Q: The target is a TonB C-terminal domain-containing protein from an unclassified Erythrobacter, possibly shown here as one domain of a longer protein. Its sequence: MNRLLALSAATAALTLTPAALAKTDGDETGAQVAATATGEATPVRLKEWTGDWELMKTSRRMRVWRSHLAYKLTVDAAGEVTGCEITEQFRMRRVSDRLCDVLSAHHMFEPAHDASGTPVEGSYVSRISYMDVRDRLEAD
The binder is a 69-residue helical minibinder, which starts as: MKKEIKEFLLEKMKNYEAAEKFARDFLFNEEKYYEIFKELGFEGDEDDLADIILDIYDEVEAEYEKEKQ

This is the structural model for those sequences.
Amino acid sequence: MNRLLALSAATAALTLTPAALAKTDGDETGAQVAATATGEATPVRLKEWTGDWELMKTSRRMRVWRSHLAYKLTVDAAGEVTGCEITEQFRMRRVSDRLCDVLSAHHMFEPAHDASGTPVEGSYVSRISYMDVRDRLEAD
Amino acid sequence: MKKEIKEFLLEKMKNYEAAEKFARDFLFNEEKYYEIFKELGFEGDEDDLADIILDIYDEVEAEYEKEKQ
């Protein structure tokens, strides 16, 4: 009878809870968290993305005809972007550099924290859908 | 570039608000605008047209940002 999933104790989702990973379903930074389920470390958290229009303009100017832009940002302990890599590379470095300028300028983050709650450097790995960008801009 | 095309773009993009509105509409309707400009004698391809329009936008945006500082 009793396959009870008492998942609701999310705040106590400590060492035992595979469900702790489920709490961040809307954010694809989960890879950074897996190694620290034993502590209270937190990954880089995206607070806001404001780059839709600038990304569309830059991508058009650079002749980008992909469905997605895959990237990795390095985020320091202050929450500032200090590095950017386009993870599905373009042939011309200038394209990657210009896209990284947009990505770095338009993400706002909360930094990662270690198990002691100290802010630390972390990474944010993500993909942006150009269709979603277009859809958001058209709804705007 | 043809005088008619230049004059049209400068009027459509005469200030920051107008430039953003037109550039956005252009990027969502590129084929439509390319056909219109081709009929007016534009001699480049779609990439050339986009470059021209986005260059005008960047100039207008830069002037707007300078006034804000």
What kind of protein is the target, and what does the binder meet on it?

A: TonB C-terminal domains are best known from bacterial proteins that help power transport across the outer membrane. The site here is mostly helical and strongly positive: the target's K57, R60, R61, R63 and R134 all lie in it. Among them are the greasier W53, M56 and L137, plus two acids, E138 and D140. The binder brings helix 2, which covers W53 and the L137 area, and helix 4, whose acids face the lysine and arginines. Every structure and every binding outcome discussed here is computed; nothing has been measured.

Q: Start with F28->N + L54->Y. On helix 2, F28 packs against the target's R134, L137 and E138, and its backbone hydrogen-bonds to R134. On helix 4, L54 packs against K57, R60 and R61, with a backbone hydrogen bond to R61. What happens to binding if we go with both edits?

A: It is predicted to get much weaker, so the starting design stays the reference. Neither new side chain is placed with confidence against the target. Both edits bring polarity to spots held by greasy side chains, which may be the problem, but the pair can't be separated.

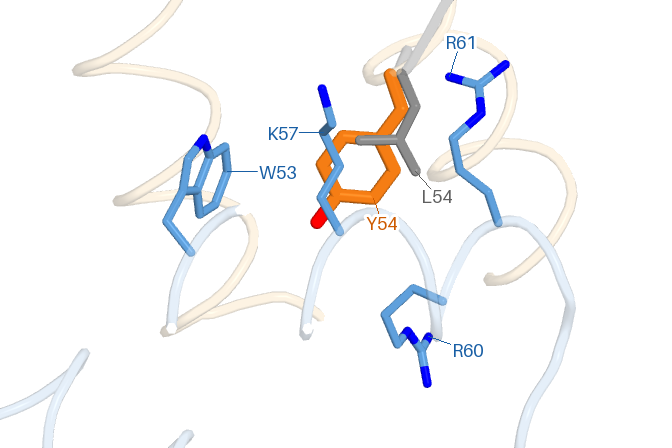
L54->Y, with the old side chain in gray, the new one in orange and the target's W53, K57, R60 and R61 in blue. Dashes in these pictures mark polar contacts in a single prediction; a bond that most other predictions lack is treated as absent in the text.

Q: Next is A50->P. A50 sits on helix 4 and packs against the target's R60. Does this variant outperform the reference at binding?

A: No, it is predicted to underperform by a wide margin, and the reference stands. P50 still packs against R60, and D47 and D48 pick up new contacts with R63. But E46 loses its backbone hydrogen bond to R60, and D47 loses its salt bridge there. Proline fits poorly inside a helix, so a disturbed helix 4 is the likely reason.

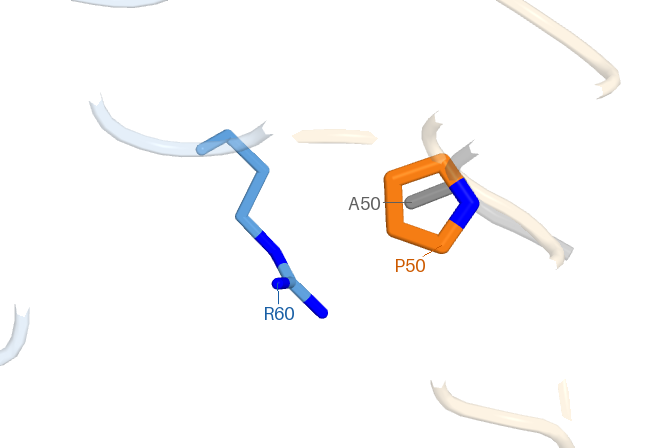
A50->P beside the target's R60.

Q: Please excuse the basic question, but what does D55->W do to affinity for the target? D55, on helix 4, forms a salt bridge with the target's R61.

A: It lowers it greatly, according to the prediction, so the edit is dropped. W55 has no confidently modelled place at the interface. Tryptophan carries no charge, so it can't replace the salt bridge to R61, and that loss probably matters.

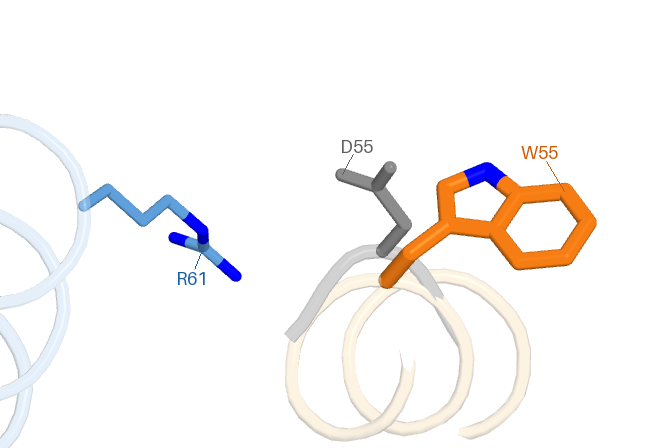
D55->W near the target's R61.

Q: Evaluate F28->E + L54->Q. The old residues are the same two as before: F28 against R134, L137 and E138, and L54 against K57, R60 and R61.

A: Affinity is predicted to fall sharply, and the reference is unchanged. Again, neither replacement settles convincingly on the target. E28 would put a negative charge near the target's own E138, and Q54 swaps a greasy side chain for a polar one. Either could hurt; the result doesn't say which does.

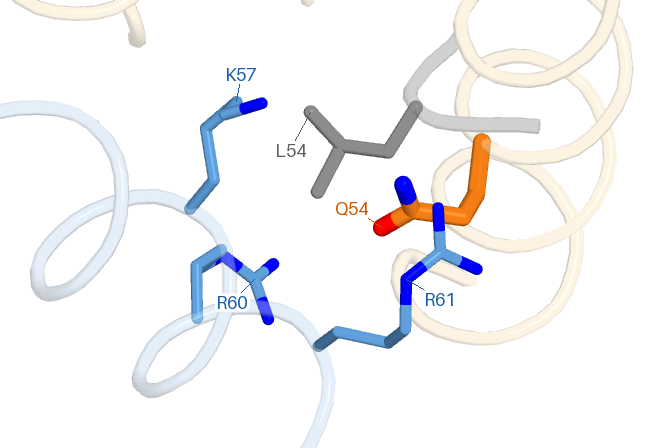
L54->Q, laid onto the earlier design's pose, with the target's K57, R60 and R61.

Q: Now A23->V + R24->K, neighbors on helix 2. A23 packs against the target's W53. R24 does too, and it also hydrogen-bonds to the backbone of L137 and forms a salt bridge with D140. Is this pair likely to be harmful to binding?

A: No, it is predicted to be beneficial, and this design becomes the reference. V23 and K24 keep every contact of the residues they replace. Elsewhere, Y57 now packs against W53, while L27 loses its contact with K57. Lysine preserves the positive charge that D140 favors, and valine offers W53 a little more greasy surface, but the gain belongs to the pair.

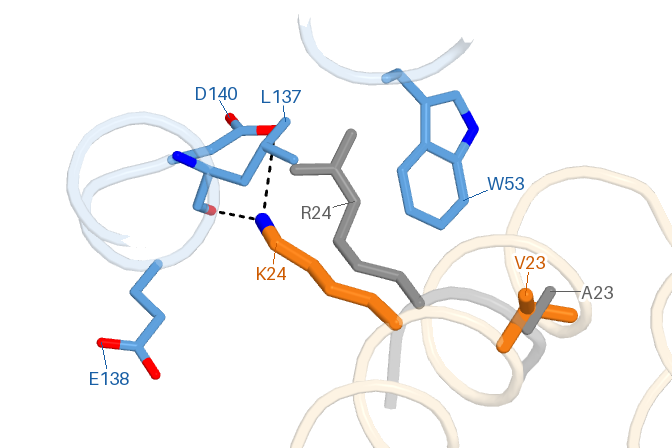
A23->V and R24->K, with the target's W53, L137, E138 and D140.

Q: What happens to binding if we go with E61->W? E61, on helix 4, has a salt bridge with the target's K57, though it also lies near the target's E54, a like charge.

A: Binding is predicted to get weaker, so E61 stays. W61 makes no lasting contact with the target. Removing the like charge near E54 doesn't seem to make up for losing the attraction to K57.

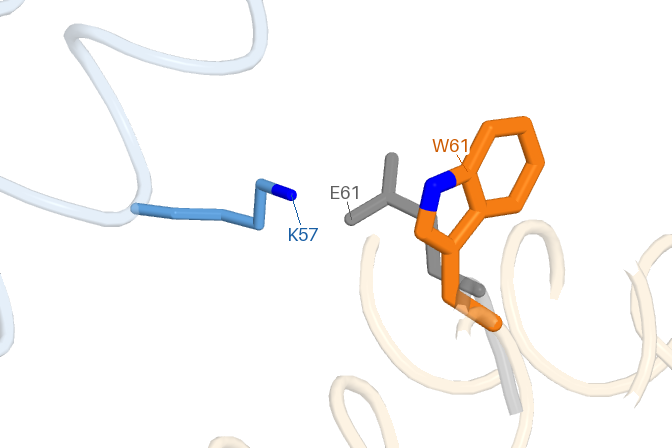
E61->W near the target's K57.

Q: Does the K24->L + D47->E variant outperform the reference? K24 packs against W53, hydrogen-bonds to the backbone of L137 and pairs with D140. D47, on helix 4, forms salt bridges with the target's R60 and R63 and packs against R63.

A: No, it is predicted to do far worse, and the reference holds. Neither new side chain is confidently positioned. Leucine can't pair with D140, a plausible cost. Glutamate keeps the charge of D47 but is longer, and its share of the damage is unknown.

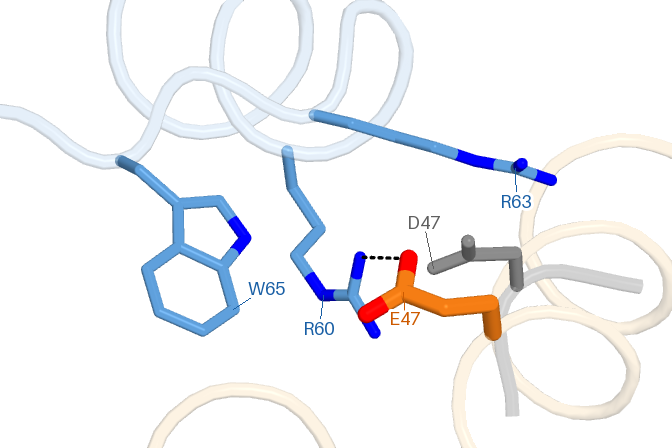
D47->E, with the target's R60, R63 and W65.

Q: What does L27->K + A50->F do to affinity for the target? L27, on helix 2, packs against W53, M56 and R60 in the current reference, and A50 packs against R60.

A: It reduces it severely, by prediction, so neither edit is kept. Both new side chains lack a reliable position on the target. K27 would bring a positive charge close to R60, and F50 is much bulkier than alanine. Both are reasonable suspects, and this design can't tell them apart.

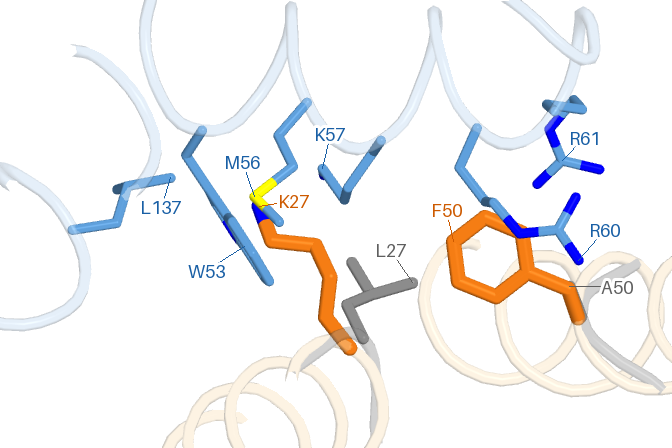
L27->K and A50->F, laid onto the earlier design's pose, around the target's W53, M56, K57, R60, R61 and L137.

Q: Evaluate K3->E + M13->Q. K3 is on helix 1 and M13 in a loop, and neither has a steady contact with the target.

A: Affinity is predicted to drop greatly, and the reference remains. The new residues don't touch the target either. The one recorded change is that Y57 loses its hydrogen bond to W53. The contacts don't explain so large a fall.

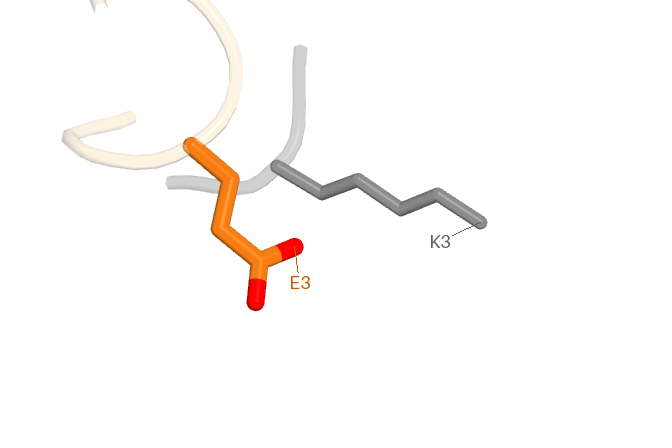
K3->E, with no target residue close enough to be drawn.

Q: Is F28->Y likely to be harmful? In the current reference, F28 packs against the target's M56, R134, L137 and E138.

A: Yes, the prediction is strongly harmful, so F28 is retained. Y28 still packs against R134 and E138 but no longer against M56 or L137, while L54 gains contact with R60. The edit adds little more than a hydroxyl, so the likely trouble is extra polarity at a partly greasy spot.

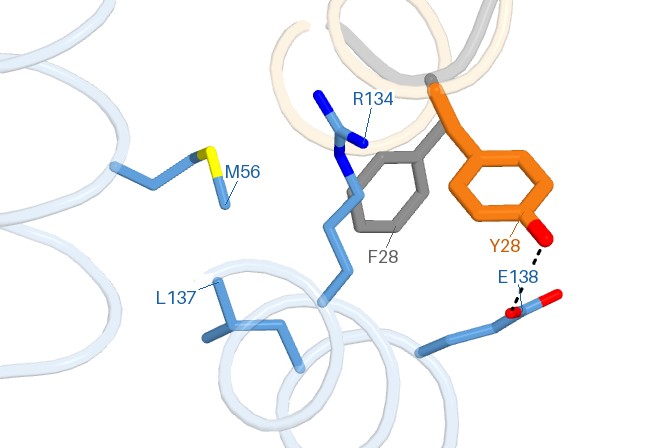
F28->Y, with the target's M56, R134, L137 and E138.

Q: What happens if F28->Y is joined by E46->L? F28 has the contacts just described, and E46, on helix 4, makes a backbone hydrogen bond to the target's R60.

A: Binding is again predicted to be much weaker, and the reference doesn't move. Y28 now hydrogen-bonds to the backbone of R134 and packs against R134 and E138, yet that doesn't rescue the design. L46 has only a marginal contact with R60. It also removes a negative charge from a positive region, which may add to the harm.

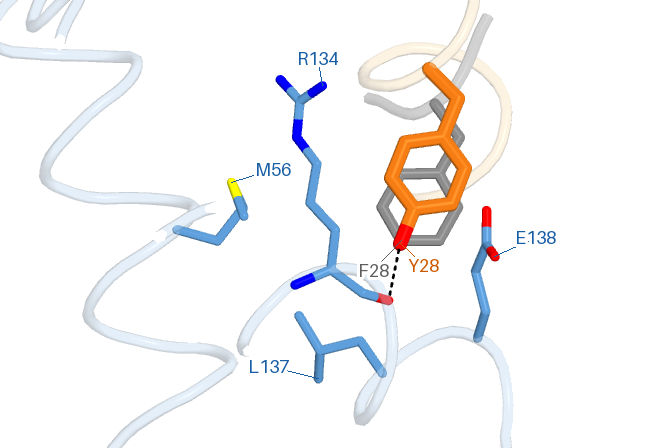
F28->Y, from the design that also carries E46->L, with the target's M56, R134, L137 and E138.

Q: Does K24->S + L54->F outperform the reference? K24 has its contacts with W53, L137 and D140, while L54 packs against K57 and R61 and hydrogen-bonds to R61 through its backbone.

A: No, it is predicted to fall far short, and both original residues stay. Neither replacement is placed with confidence. Serine is short and uncharged, so it can't keep the salt bridge to D140. Phenylalanine is greasy like leucine but larger, so size may count at position 54, though the paired edit leaves that open.

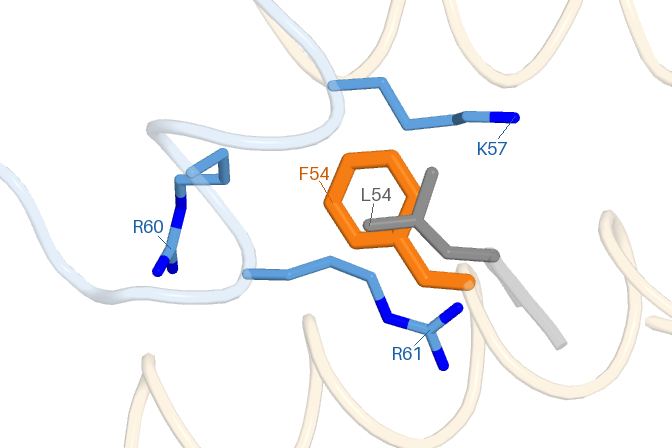
L54->F, with the target's K57, R60 and R61.

Q: What does F28->L + I52->V do to affinity? F28 packs against M56, R134, L137 and E138; I52, on helix 4, has no steady target contact.

A: It leaves it about the same, the prediction says, so the reference is kept. L28 packs against R134 and E138 and gains a backbone hydrogen bond to R134. E20 gains a hydrogen bond to W53 and L27 a contact with K57, while Y57 loses both its contacts with W53. These gains and losses may roughly cancel.

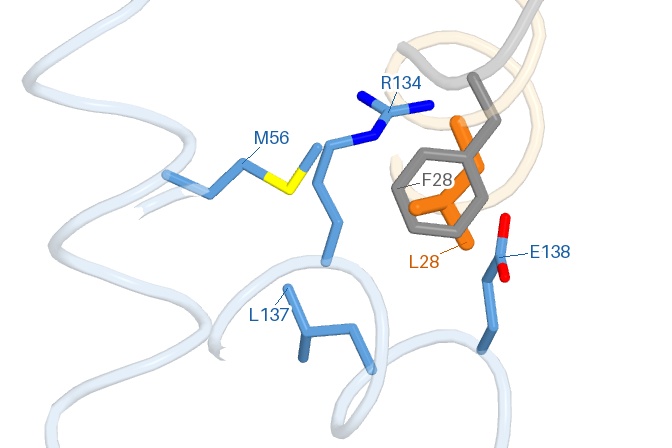
F28->L, with the target's M56, R134, L137 and E138.

Q: Evaluate V23->A + F28->L, both on helix 2. V23 packs against W53, and F28 has the same four neighbors as before.

A: Affinity is predicted to increase, and this design becomes the new reference. A23, a return to the starting residue, still packs against W53. L28 packs against R134, L137 and E138, with a backbone hydrogen bond to R134. L27 regains K57, and L54 gains R60. Leucine keeps position 28 greasy, which fits, but the improvement can't be assigned to either edit alone.

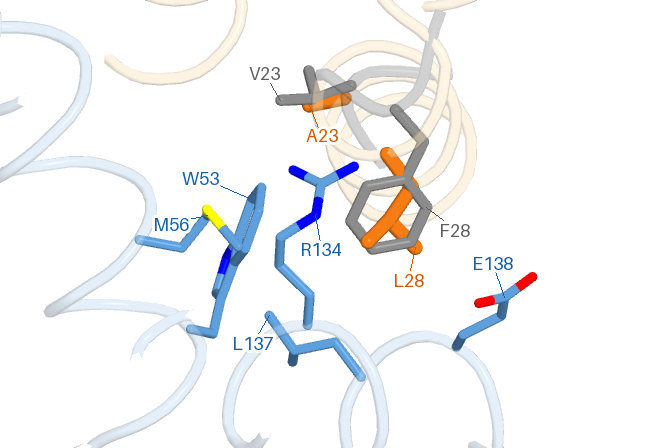
V23->A and F28->L, with the target's W53, M56, R134, L137 and E138.

Q: Is L27->A + D47->G likely to be harmful? L27 now packs against W53, M56, K57 and R60 and has a backbone hydrogen bond to R134. D47 has its salt bridges with R60 and R63.

A: Yes, very harmful by prediction, so the reference stands. Neither new residue has a confident place at the interface. Alanine offers far less greasy surface than leucine, and glycine has no charge for the arginines. Both losses are plausible causes, but they come together.

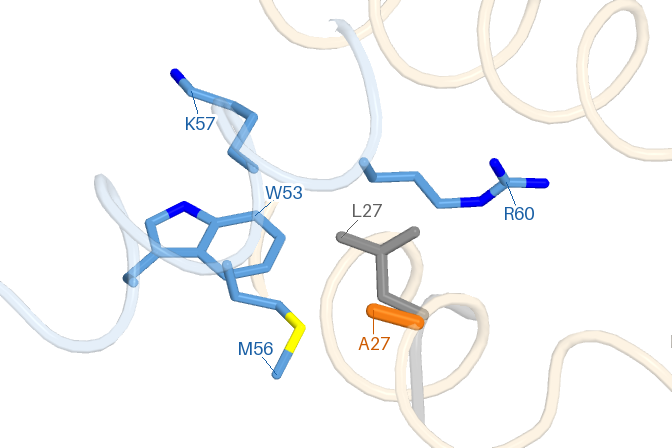
L27->A, with the target's W53, M56, K57 and R60.

Q: What happens if we go with K24->R + D47->S? In this reference K24 packs against W53, and D47 pairs with R60 and R63.

A: Binding is predicted to get weaker, and the edits are not carried forward. R24 packs against W53 and forms a salt bridge with D140, so that side looks sound. S47 keeps only a hydrogen bond to R60. Losing the negative charge at 47 is the likelier cause, though the pair doesn't prove it.

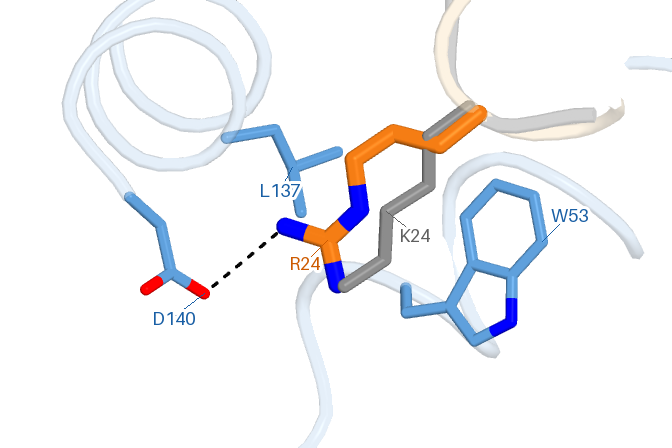
K24->R, with the target's W53, L137 and D140.

Q: Does E30->D outperform the reference? E30, on helix 3, packs against the target's R60 and forms a salt bridge with it.

A: No, it is predicted to underperform, so E30 stays. D30 keeps the salt bridge but not the packing, and L54 also loses its contact with R60. Aspartate has the same charge on a shorter side chain, so reach probably matters here.

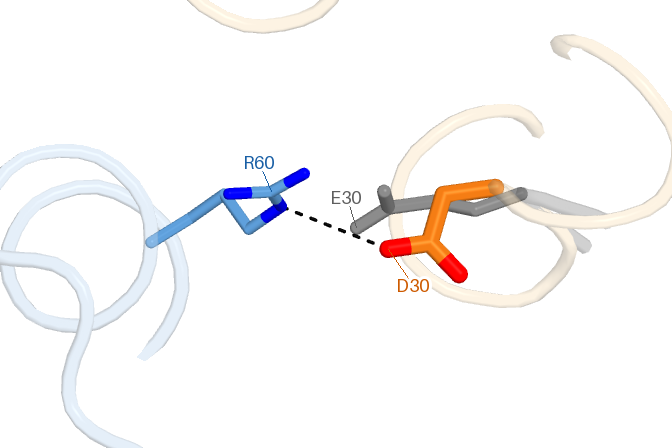
E30->D beside the target's R60.

Q: What does L27->K + Y57->F do to affinity? L27 packs against W53, M56, K57 and R60 and has a backbone hydrogen bond to R134. Y57, on helix 4, hydrogen-bonds to W53 and packs against W53 and K57.

A: It lowers it greatly, in the model's estimate, and the reference is unchanged. Neither side chain finds a dependable position. K27 would set a positive charge near K57 and R60, and F57 lacks the hydroxyl needed for a side-chain hydrogen bond. The two effects can't be split.

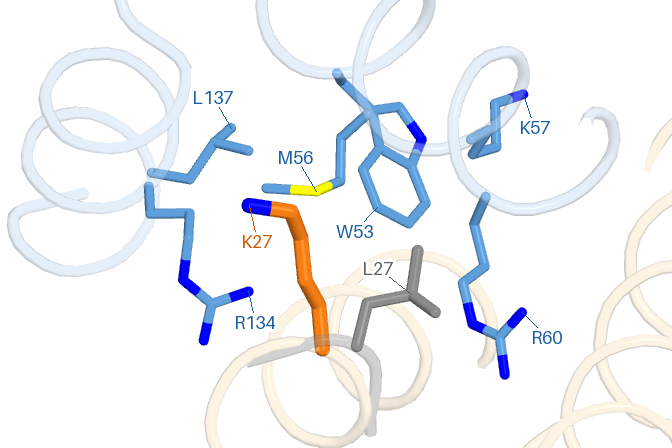
L27->K, laid onto the earlier design's pose, with the target's W53, M56, K57, R60, R134 and L137.

Q: Evaluate E20->Y. E20, on helix 2, has only a glancing contact with W53.

A: Affinity is predicted to increase, and the edit is adopted. Y20 packs against W53 and hydrogen-bonds to D140. K24 also gains packing against L137 and a hydrogen bond to its backbone, while L27 loses K57. An aromatic side chain suits W53, and swapping out an acid removes a like charge near D140, which probably helps.

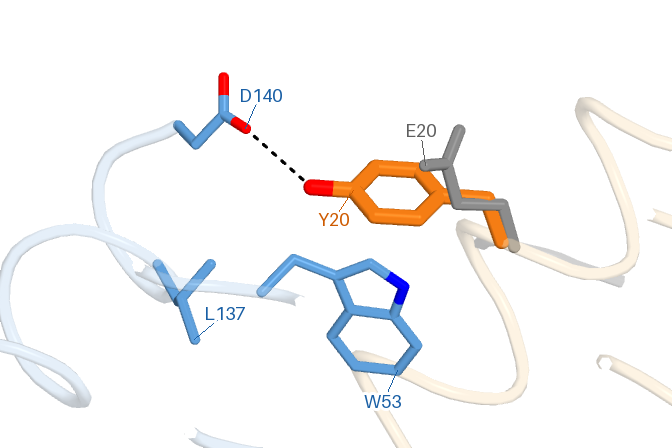
E20->Y, with the target's W53, L137 and D140.

Q: Where does that leave the design?

A: This reference is the overall best, predicted to bind far better than the start. It differs from it by E20->Y, R24->K and F28->L, with position 23 back to alanine. The full sequence: MKKEIKEFLLEKMKNYEAAYKFAKDFLLNEEKYYEIFKELGFEGDEDDLADIILDIYDEVEAEYEKEKQ

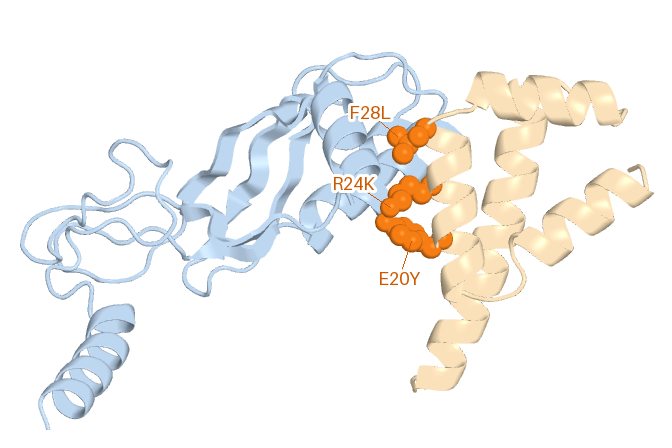
The whole final complex, target in pale blue and binder in pale orange, with the side chains that differ from the start as orange spheres.

Q: So what does this target want from a binder?

A: The predictions favor two kinds of surface. Helix 2 needs a greasy and aromatic face with one positive charge: Y20 on W53, a small residue at 23, K24 reaching D140, and leucines at 27 and 28. Position 28 tolerates phenylalanine or leucine, but tyrosine alone is costly there, and the designs with asparagine or glutamate also fail. Lysine or arginine can both make the contacts at 24; leucine and serine appear only in failing pairs.

Helices 3 and 4 need acids facing the target's lysine and arginines. The single edits support E30, D55 and E61 most directly. D47 looks important too, but it only ever changes alongside another residue. The same doubt covers L27 and L54, where every replacement tried sits in a much weaker pair.

What the predictions advise against is proline at 50, losing acids that face the arginines, and adding polarity at 28. Residues far from the target deserve care as well, since K3->E + M13->Q is predicted to be costly for reasons the contacts don't show.